# A minibinder for a Chitinophagaceae polyketide cyclase / dehydrase and lipid transport protein

Target sequence: MAKAYAFITRWQVRAPLPEVWDLIYDSVQWPQWWKGVLAVSVIKAGDETGVGGVRKYTWKSVLPYRLEFDMELVVIDRYRYMKGVAAGELDGIGEWYFEEKDGITYVQYNWNVFTRKVWMNACHFMLKPVFEFNHHQVMAWGAKGLARKLNAELLSCRSNAY

Starting binder: GRKKTKGEAEAEHRADIEEDVRNLKAYFDRLKRLFRDKMNAIFGAGTPIALELERLFNALMDILFEIIKDFYIRNN

Folding the sequences together gives this model.
């Protein structure tokens, strides 16, 4: 069985859910507002809802390296949920959940990473803290970037690894 | 909302960089604790070899932190 890492990040932003959703859904524009995103390019167009679309993401960190993977959008439930399957330097499943209550949008991102590379599994002791730091940092940059793009109050950003 | 002045944007950028550096420091402090705990588990807390390995690792982590911090600040 492949080694799994699981992260859950929760954002609370005082902004309308459709505006938050549109920024996250339109990932080609992420480099404009999400500090850790260097590039997003369309590899394959999806159907009319975006399902089946594949985009390549290039990420950076405070640490001096870059990470690249493709993400296929496999499920979309507008304003509620998105699921993507990643492949490349990392394999994974990303899930976005959205809810609005009393003018606050609650966003949860579940990121489940699986390694297929033997050397990455053998280096688990050293790679886990690096991967946790990078993921938490990137998600914190995303929360700040999104709130600033919407001129909205960021109420919280919390990340946990499991 | 009100448009940010150039001065406000510059101050926000500096504050962001400072926060990123604090988080980087906390990350390296965590690595030191994880290594200490691992060496203690392997060799026993307070043994000369566990203490020596911890001292060496902490010195390395301090050096790497400064190098990565300086690189990050220079490029941001």
């Amino acid at each position: 069985m492949a080694k799994a890492y699981a992260f859950i990040t929760r954002w609370q932003v005082r902004a309308p859910l459709p505006e938050v959703w549109d920024l996250i859904y339109d990932s080609v524009q992420w480099p404009q507002w999400w500090k850790g995103v260097l590039a997003v390019s369309v590899i394959k167009a999806g159907d009319e809802t975006g399902v089946g679309g594949v985009r390549k993401y290039t990420w950076k960190s405070v640490l001096p390296y870059r990470l690249e993977f493709d993400m296929e959008l496999v499920v979309i439930d507008r304003y509620r949920y998105m699921k993507g399957v990643a492949a490349g330097e990392l394999d994974g499943i990303g899930e976005w959940y959205f809810e609005e209550k009393d003018g606050i949008t609650y966003v949860q991102y579940n990121w489940n990473v699986f390694t297929r590379k033997v050397w990455m599994n053998a280096c688990h002791f050293m790679l886990k803290p690096v991967f946790e730091f990078n993921h938490h940092q990137v998600m914190a940059w995303g929360a700040k970037g999104l709130a600033r793009k919407l001129n909205a109050e960021l109420l919280s950003c919390r990340s946990n690894a499991y | 909302g009100r448009k940010k002045t150039k001065g406000e944007a510059e101050a926000e950028h500096r504050a962001d960089i400072e926060e990123d550096v604090r988080n980087l420091k906390a990350y390296f402090d965590r690595l030191k604790r994880l290594f200490r705990d691992k060496m203690n588990a392997i060799f026993g807390a307070g043994t000369p070899i566990a203490l020596e390995l911890e001292r060496l690792f902490n010195a390395l982590m301090d050096i790497l932190f400064e190098i990565i911090k300086d690189f990050y600040i220079r490029n941001n």

All structures and binding changes here come from a model's predictions for each variant, not from measurements.

## Helix 1 and the target's nonpolar surface

Binding was modelled for Leu24Phe, which hurt it severely. Binder Leu24 had rested against target Val62 and Phe133, whereas the mutant could not be placed with confidence. The site may be too tight for an aromatic ring.

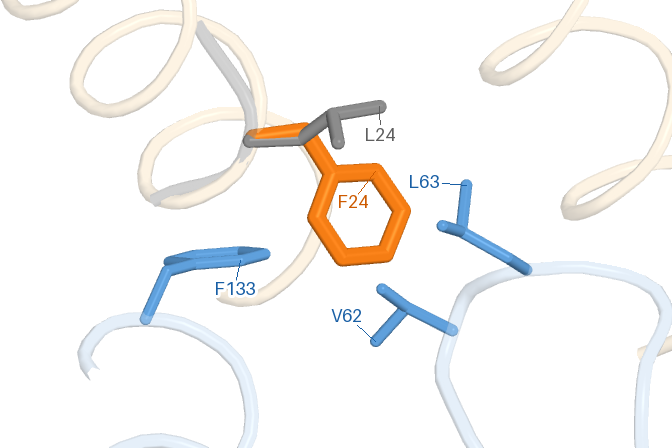
Leu24Phe near target Val62, Leu63 and Phe133, with the old side chain gray, the new one orange and target residues blue. Here and below, any dashes link polar atoms that lie close in one sampled model; the text goes by what most predictions agree on, which may be fewer bonds.

Glu19Asp with Asn23Arg weakened predicted binding. Binder Glu19 had formed a salt bridge with target Lys144, which the shorter aspartate lost, while Arg23 only grazed target His136. Lost reach is a plausible cause, though the edits were not separated.

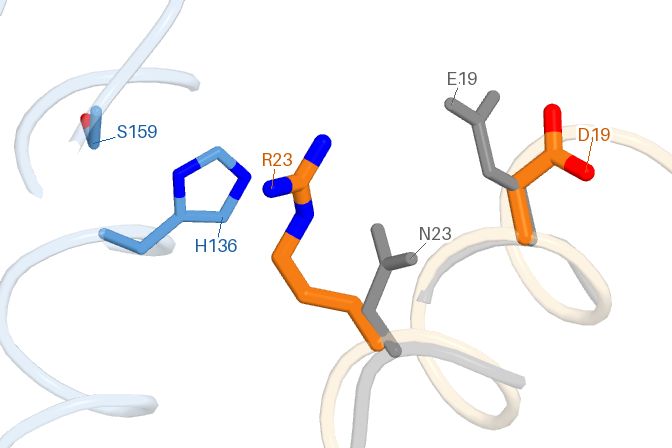
Asn23Arg and Glu19Asp with target His136 and Ser159, the old binder overlaid on the new pose.

Between the working design and the Lys4His, Leu34Ala mutant, the better predicted binder was the working design. His4 removed a positive charge near target Arg148, but Ala34 gave up leucine's contact with target Pro129. The lost packing may have outweighed any relief from repulsion.

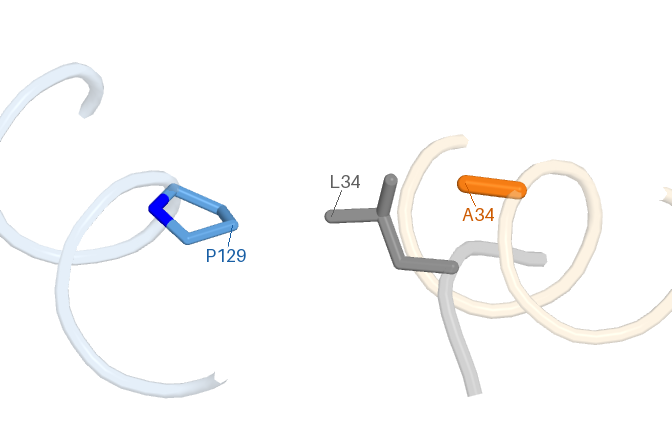
Leu34Ala beside target Pro129.

Per the model, Lys38Phe enhanced recognition of the target. Both side chains lay against target Phe125, but an aromatic ring probably makes a better partner for it than a flexible, charged lysine. This mutant became the working design.

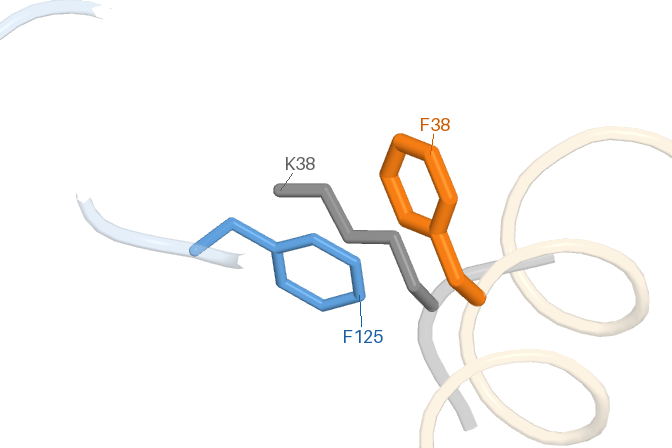
Lys38Phe beside target Phe125.

Binding was computed for Arg14Lys with Phe65Tyr, which neither helped nor hurt. Neither binder position held a lasting contact with the target, before or after, and the edits were not kept.

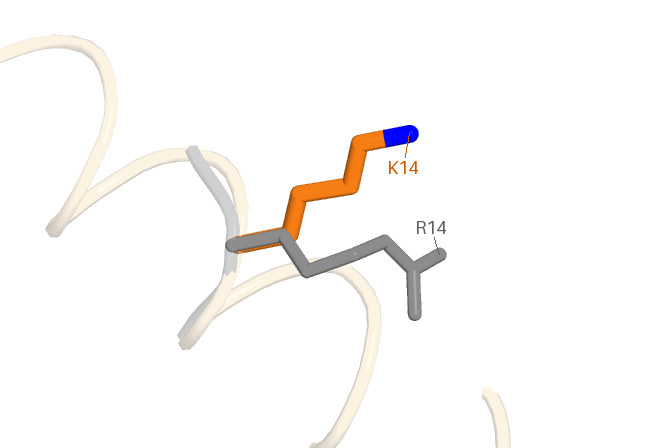
Arg14Lys, with no target residue close enough to draw.

Asp16Ser with Leu31Arg lowered predicted binding. Ser16 lost aspartate's salt bridges to target Lys144 and Arg148. Binder Leu31 had sat against target Pro129, and arginine kept that contact but came near the like-charged target Lys128. The binder shifted, and its Glu12 also lost Arg148. Either edit could have contributed.

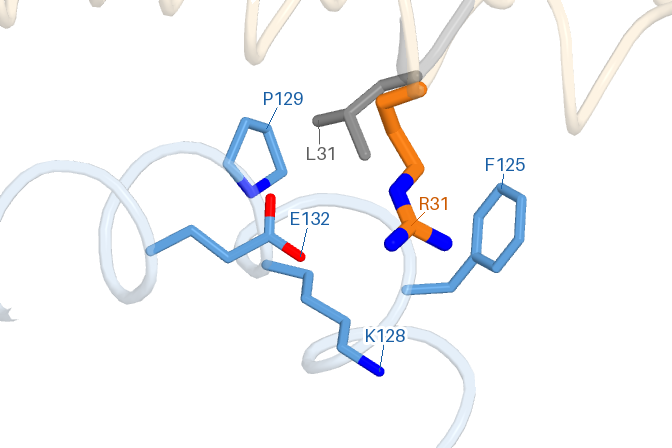
Leu31Arg with target Phe125, Lys128, Pro129 and Glu132, the old binder overlaid on the new pose.

Of the working design and the Tyr27Leu, Pro48Lys mutant, the model favored the mutant, and both edits were carried forward. Leu27 kept tyrosine's contacts with target Pro129, Val130 and Phe133 but dropped Leu63. Binder Leu31 gained target Val130, and binder Leu34 moved from target Pro129 to Met126. The smaller side chain may have let the helix settle, although position 48, away from the target, could have acted through the binder's fold.

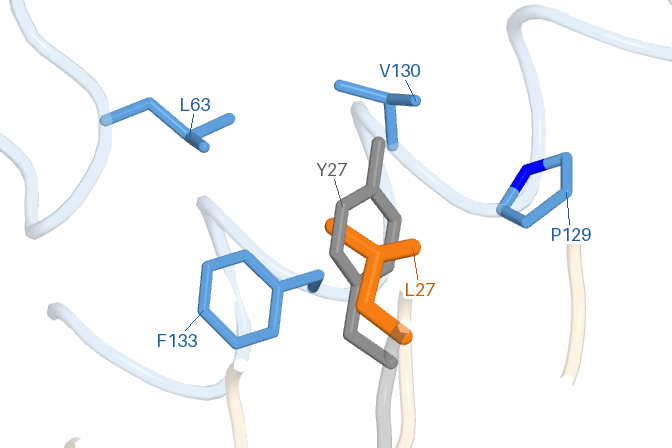
Tyr27Leu among target Leu63, Pro129, Val130 and Phe133.

## The N-terminus and the periphery

Per the model, Arg2Lys with Thr47Ser left recognition intact. Either basic residue at binder position 2 only brushed target Asn151, and position 47 stayed clear of the target. The working design was unchanged.

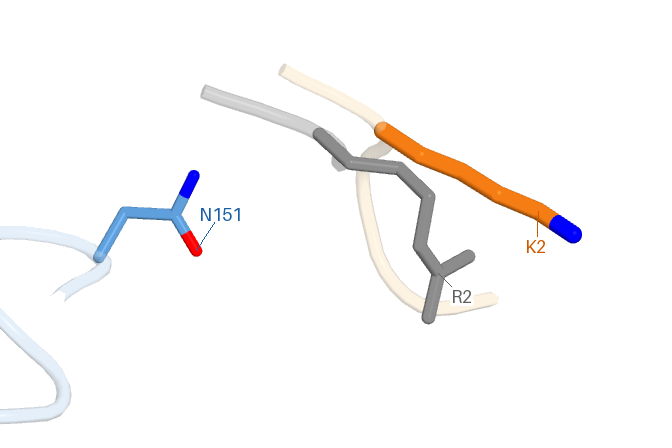
Arg2Lys near target Asn151.

Binding was modelled for Arg2Lys with Phe71Asp, which made little difference. Binder Phe71 had only a marginal contact with target Pro64 by this stage, which may explain why an aspartate with no contact was tolerated. Neither edit was adopted.

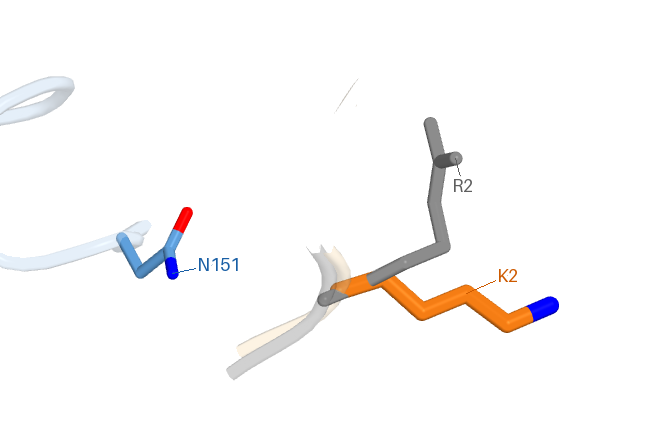
Arg2Lys, from the mutant with Phe71Asp, near target Asn151.

Arg2Lys with Phe65Tyr left predicted binding as it was. Lys2 again skimmed target Asn151, and Tyr65 found no partner on the target, so the working design stood.

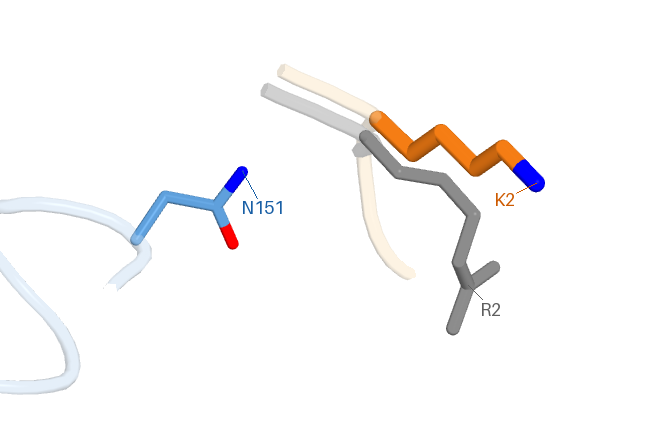
Arg2Lys, from the mutant with Phe65Tyr, near target Asn151.

Between the working design and the His13Leu mutant, the model had no real preference. Neither side chain engaged the target consistently, and the edit was set aside.

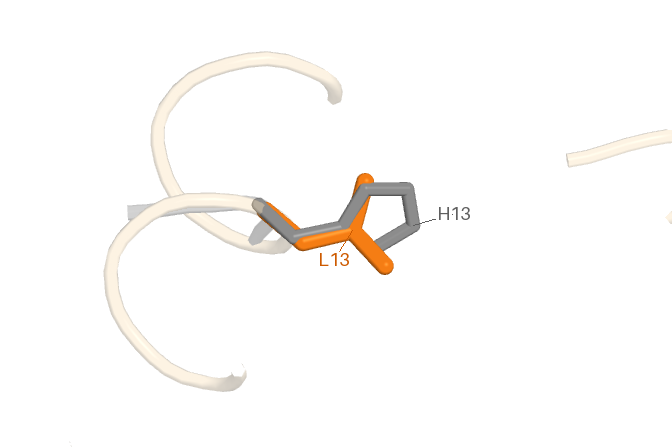
His13Leu, with no target residue close enough to draw.

## Helix 2 and the target's loops

Per the model, Asn23Leu with Tyr72Ile greatly impaired recognition. Binder position 23 stayed at the fringe of target Phe133 and Gln137. Binder Tyr72 had hydrogen-bonded to target Lys35 and leaned on Val62 and Trp141, but isoleucine retained only Val62. Binder Leu24 also lost its Val62 contact. The missing ring and hydroxyl are the likelier cause, though untested alone.

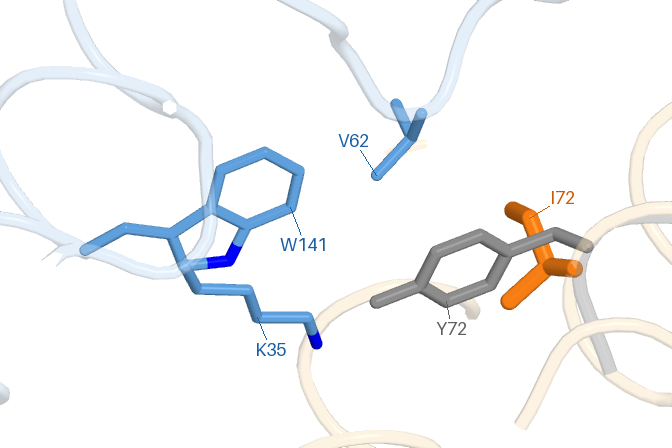
Tyr72Ile with target Lys35, Val62 and Trp141.

Binding was computed for Asp16Gln with Ile68Trp, which hurt it badly. Neutral Gln16 lost the salt bridges to target Lys144 and Arg148, while Trp68 met target Leu63 and Pro64 as isoleucine had. The lost charge offers the clearer explanation, but tryptophan's bulk could also have mattered.

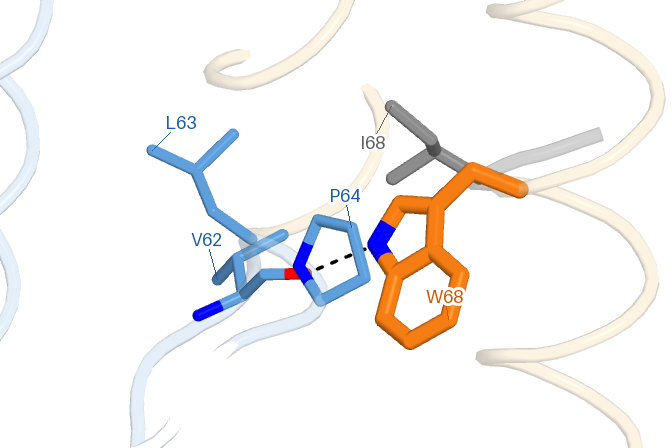
Ile68Trp beside target Val62, Leu63 and Pro64.

## Around target Lys144 and Arg148

Ala9Leu with His13Leu strengthened predicted binding, and the pair entered the working design. Both positions went from no stable contact to lightly touching target Arg148. Binder Arg2 gained a backbone hydrogen bond to target Asn151, and binder Tyr72 settled against target Lys35. Since His13Leu alone had been neutral, Leu9 or the combination seems responsible, perhaps by sheltering the nonpolar stem of Arg148.

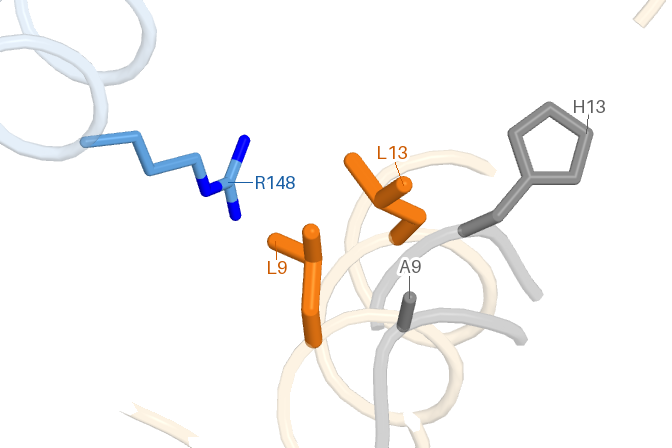
Ala9Leu and His13Leu near target Arg148.

Of the working design and the Gly1Leu, Ile17Tyr mutant, the working design was predicted to bind better. Leu1 kept the backbone hydrogen bond to target Asn151 and added contact with Asn151 and Ala152, while Tyr17 lost only a faint touch on target Lys35. These contacts do not explain the decline.

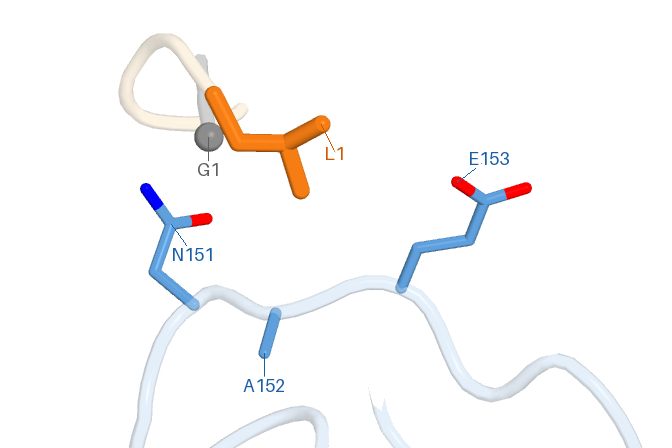
Gly1Leu with target Asn151, Ala152 and Glu153.

Per the model, Asp16Ser on its own sharply impaired recognition. Serine gave up the salt bridges to target Lys144 and Arg148, and the bridge from binder Glu12 to Arg148 went too, as did binder Arg2's hydrogen bond. Asp16 thus appears to anchor this end of the helix, consistent with both earlier mutants that removed its charge.

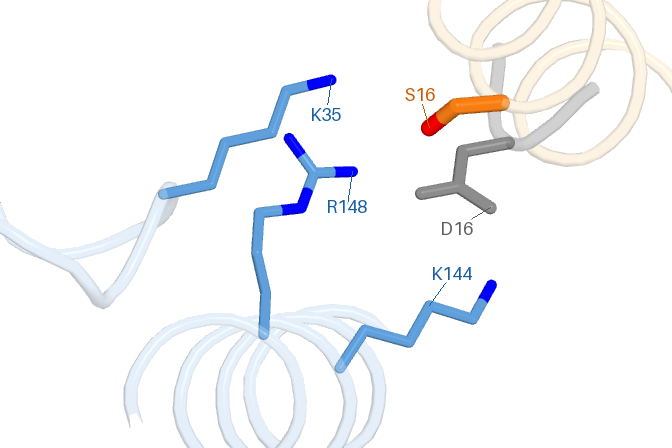
Asp16Ser with target Lys35, Lys144 and Arg148.

## Charged and nonpolar contacts along helix 1

Binding was modelled for Arg30Gln with Leu31Arg, which reduced it greatly. Gln30 lost arginine's salt bridge to target Glu132 and its contact with Pro129. Arg31 left target Met126 and Val130 for Phe125 and the like-charged Lys128. The binder shifted, breaking distant salt bridges from its Glu12 and Asp16, and the blame could not be divided between the edits.

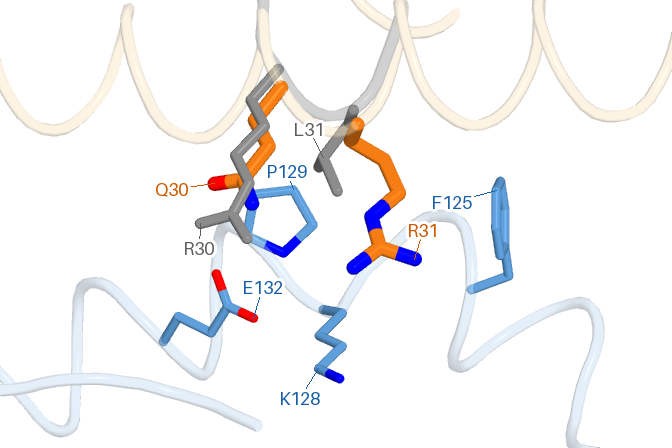
Leu31Arg and Arg30Gln with target Phe125, Lys128, Pro129 and Glu132, the old binder overlaid on the new pose.

Glu12Lys with Leu31Ser made predicted binding much weaker. The charge reversal removed a salt bridge to target Arg148. Ser31 hydrogen-bonded to the backbone of target Phe125 but lost Met126 and Val130, and binder Asp16 lost its bridges. Every mutant replacing Leu31 shifted the pose, suggesting that its nonpolar side chain helps seat the helix, though it was never changed alone.

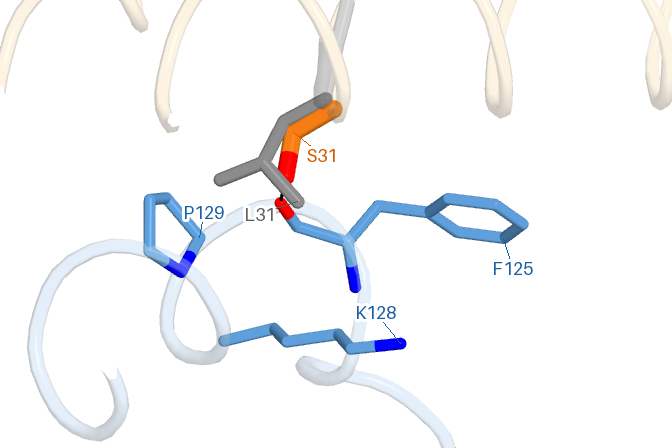
Leu31Ser with target Phe125, Lys128 and Pro129, the old binder overlaid on the new pose.

Between the working design and the Asp20Asn, Leu27Lys mutant, the model preferred the working design by far, finding no reliable placement for the mutant. Binder Asp20 had formed a salt bridge with target Lys35 and hydrogen bonds with Gln137 and Trp141, while binder Leu27 had covered target Pro129, Val130 and Phe133. Neutralizing the first or putting a charge at the second could each have been disruptive.

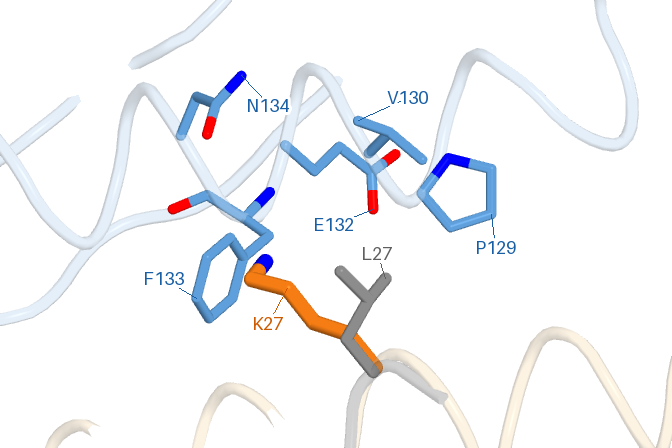
Leu27Lys with target Pro129, Val130, Glu132, Phe133 and Asn134, the mutant overlaid on the earlier design's pose.

## What the target wants from a binder

The best design carried Ala9Leu, His13Leu, Tyr27Leu, Lys38Phe and Pro48Lys. It was predicted to bind far better than the start, with a confidently modelled interface.

Final binder: GRKKTKGELEAELRADIEEDVRNLKALFDRLKRLFRDFMNAIFGAGTKIALELERLFNALMDILFEIIKDFYIRNN

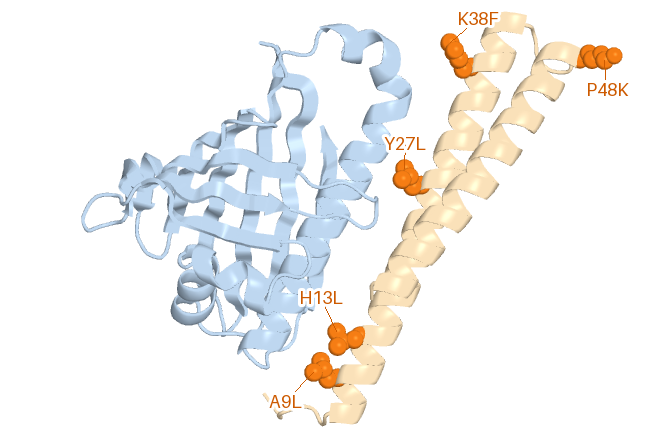
The final complex, with the target pale blue, the binder pale orange and side chains that differ from the start as orange spheres.

The predictions favor a helix that is acidic at one end and nonpolar toward the other. Binder Glu12, Asp16, Glu19 and Asp20 pair with the target's Arg148, Lys144 and Lys35, with the most direct evidence for Asp16. Leucines at binder positions 9 and 13, bordering Arg148, were favored as a pair.

Farther along, the predictions favor leucines at binder positions 24, 27 and 31 against target Val62, Met126, Pro129, Val130 and Phe133, and phenylalanine at 38 against target Phe125. Binder Arg30 complements target Glu132, and Leu34 appears worth keeping. On helix 2, binder Ile68 meets target Leu63 and Pro64, while Tyr72 supplies a ring and hydroxyl for target Trp141 and Lys35.

The model argues against neutralizing Asp16 or placing phenylalanine at 24. Paired edits also caution against shortening, neutralizing or reversing the other acids, putting polar or charged residues at 27 or 31, and removing Tyr72. The substitutions tried at binder positions 2, 14, 47, 65 and 71 made little predicted difference.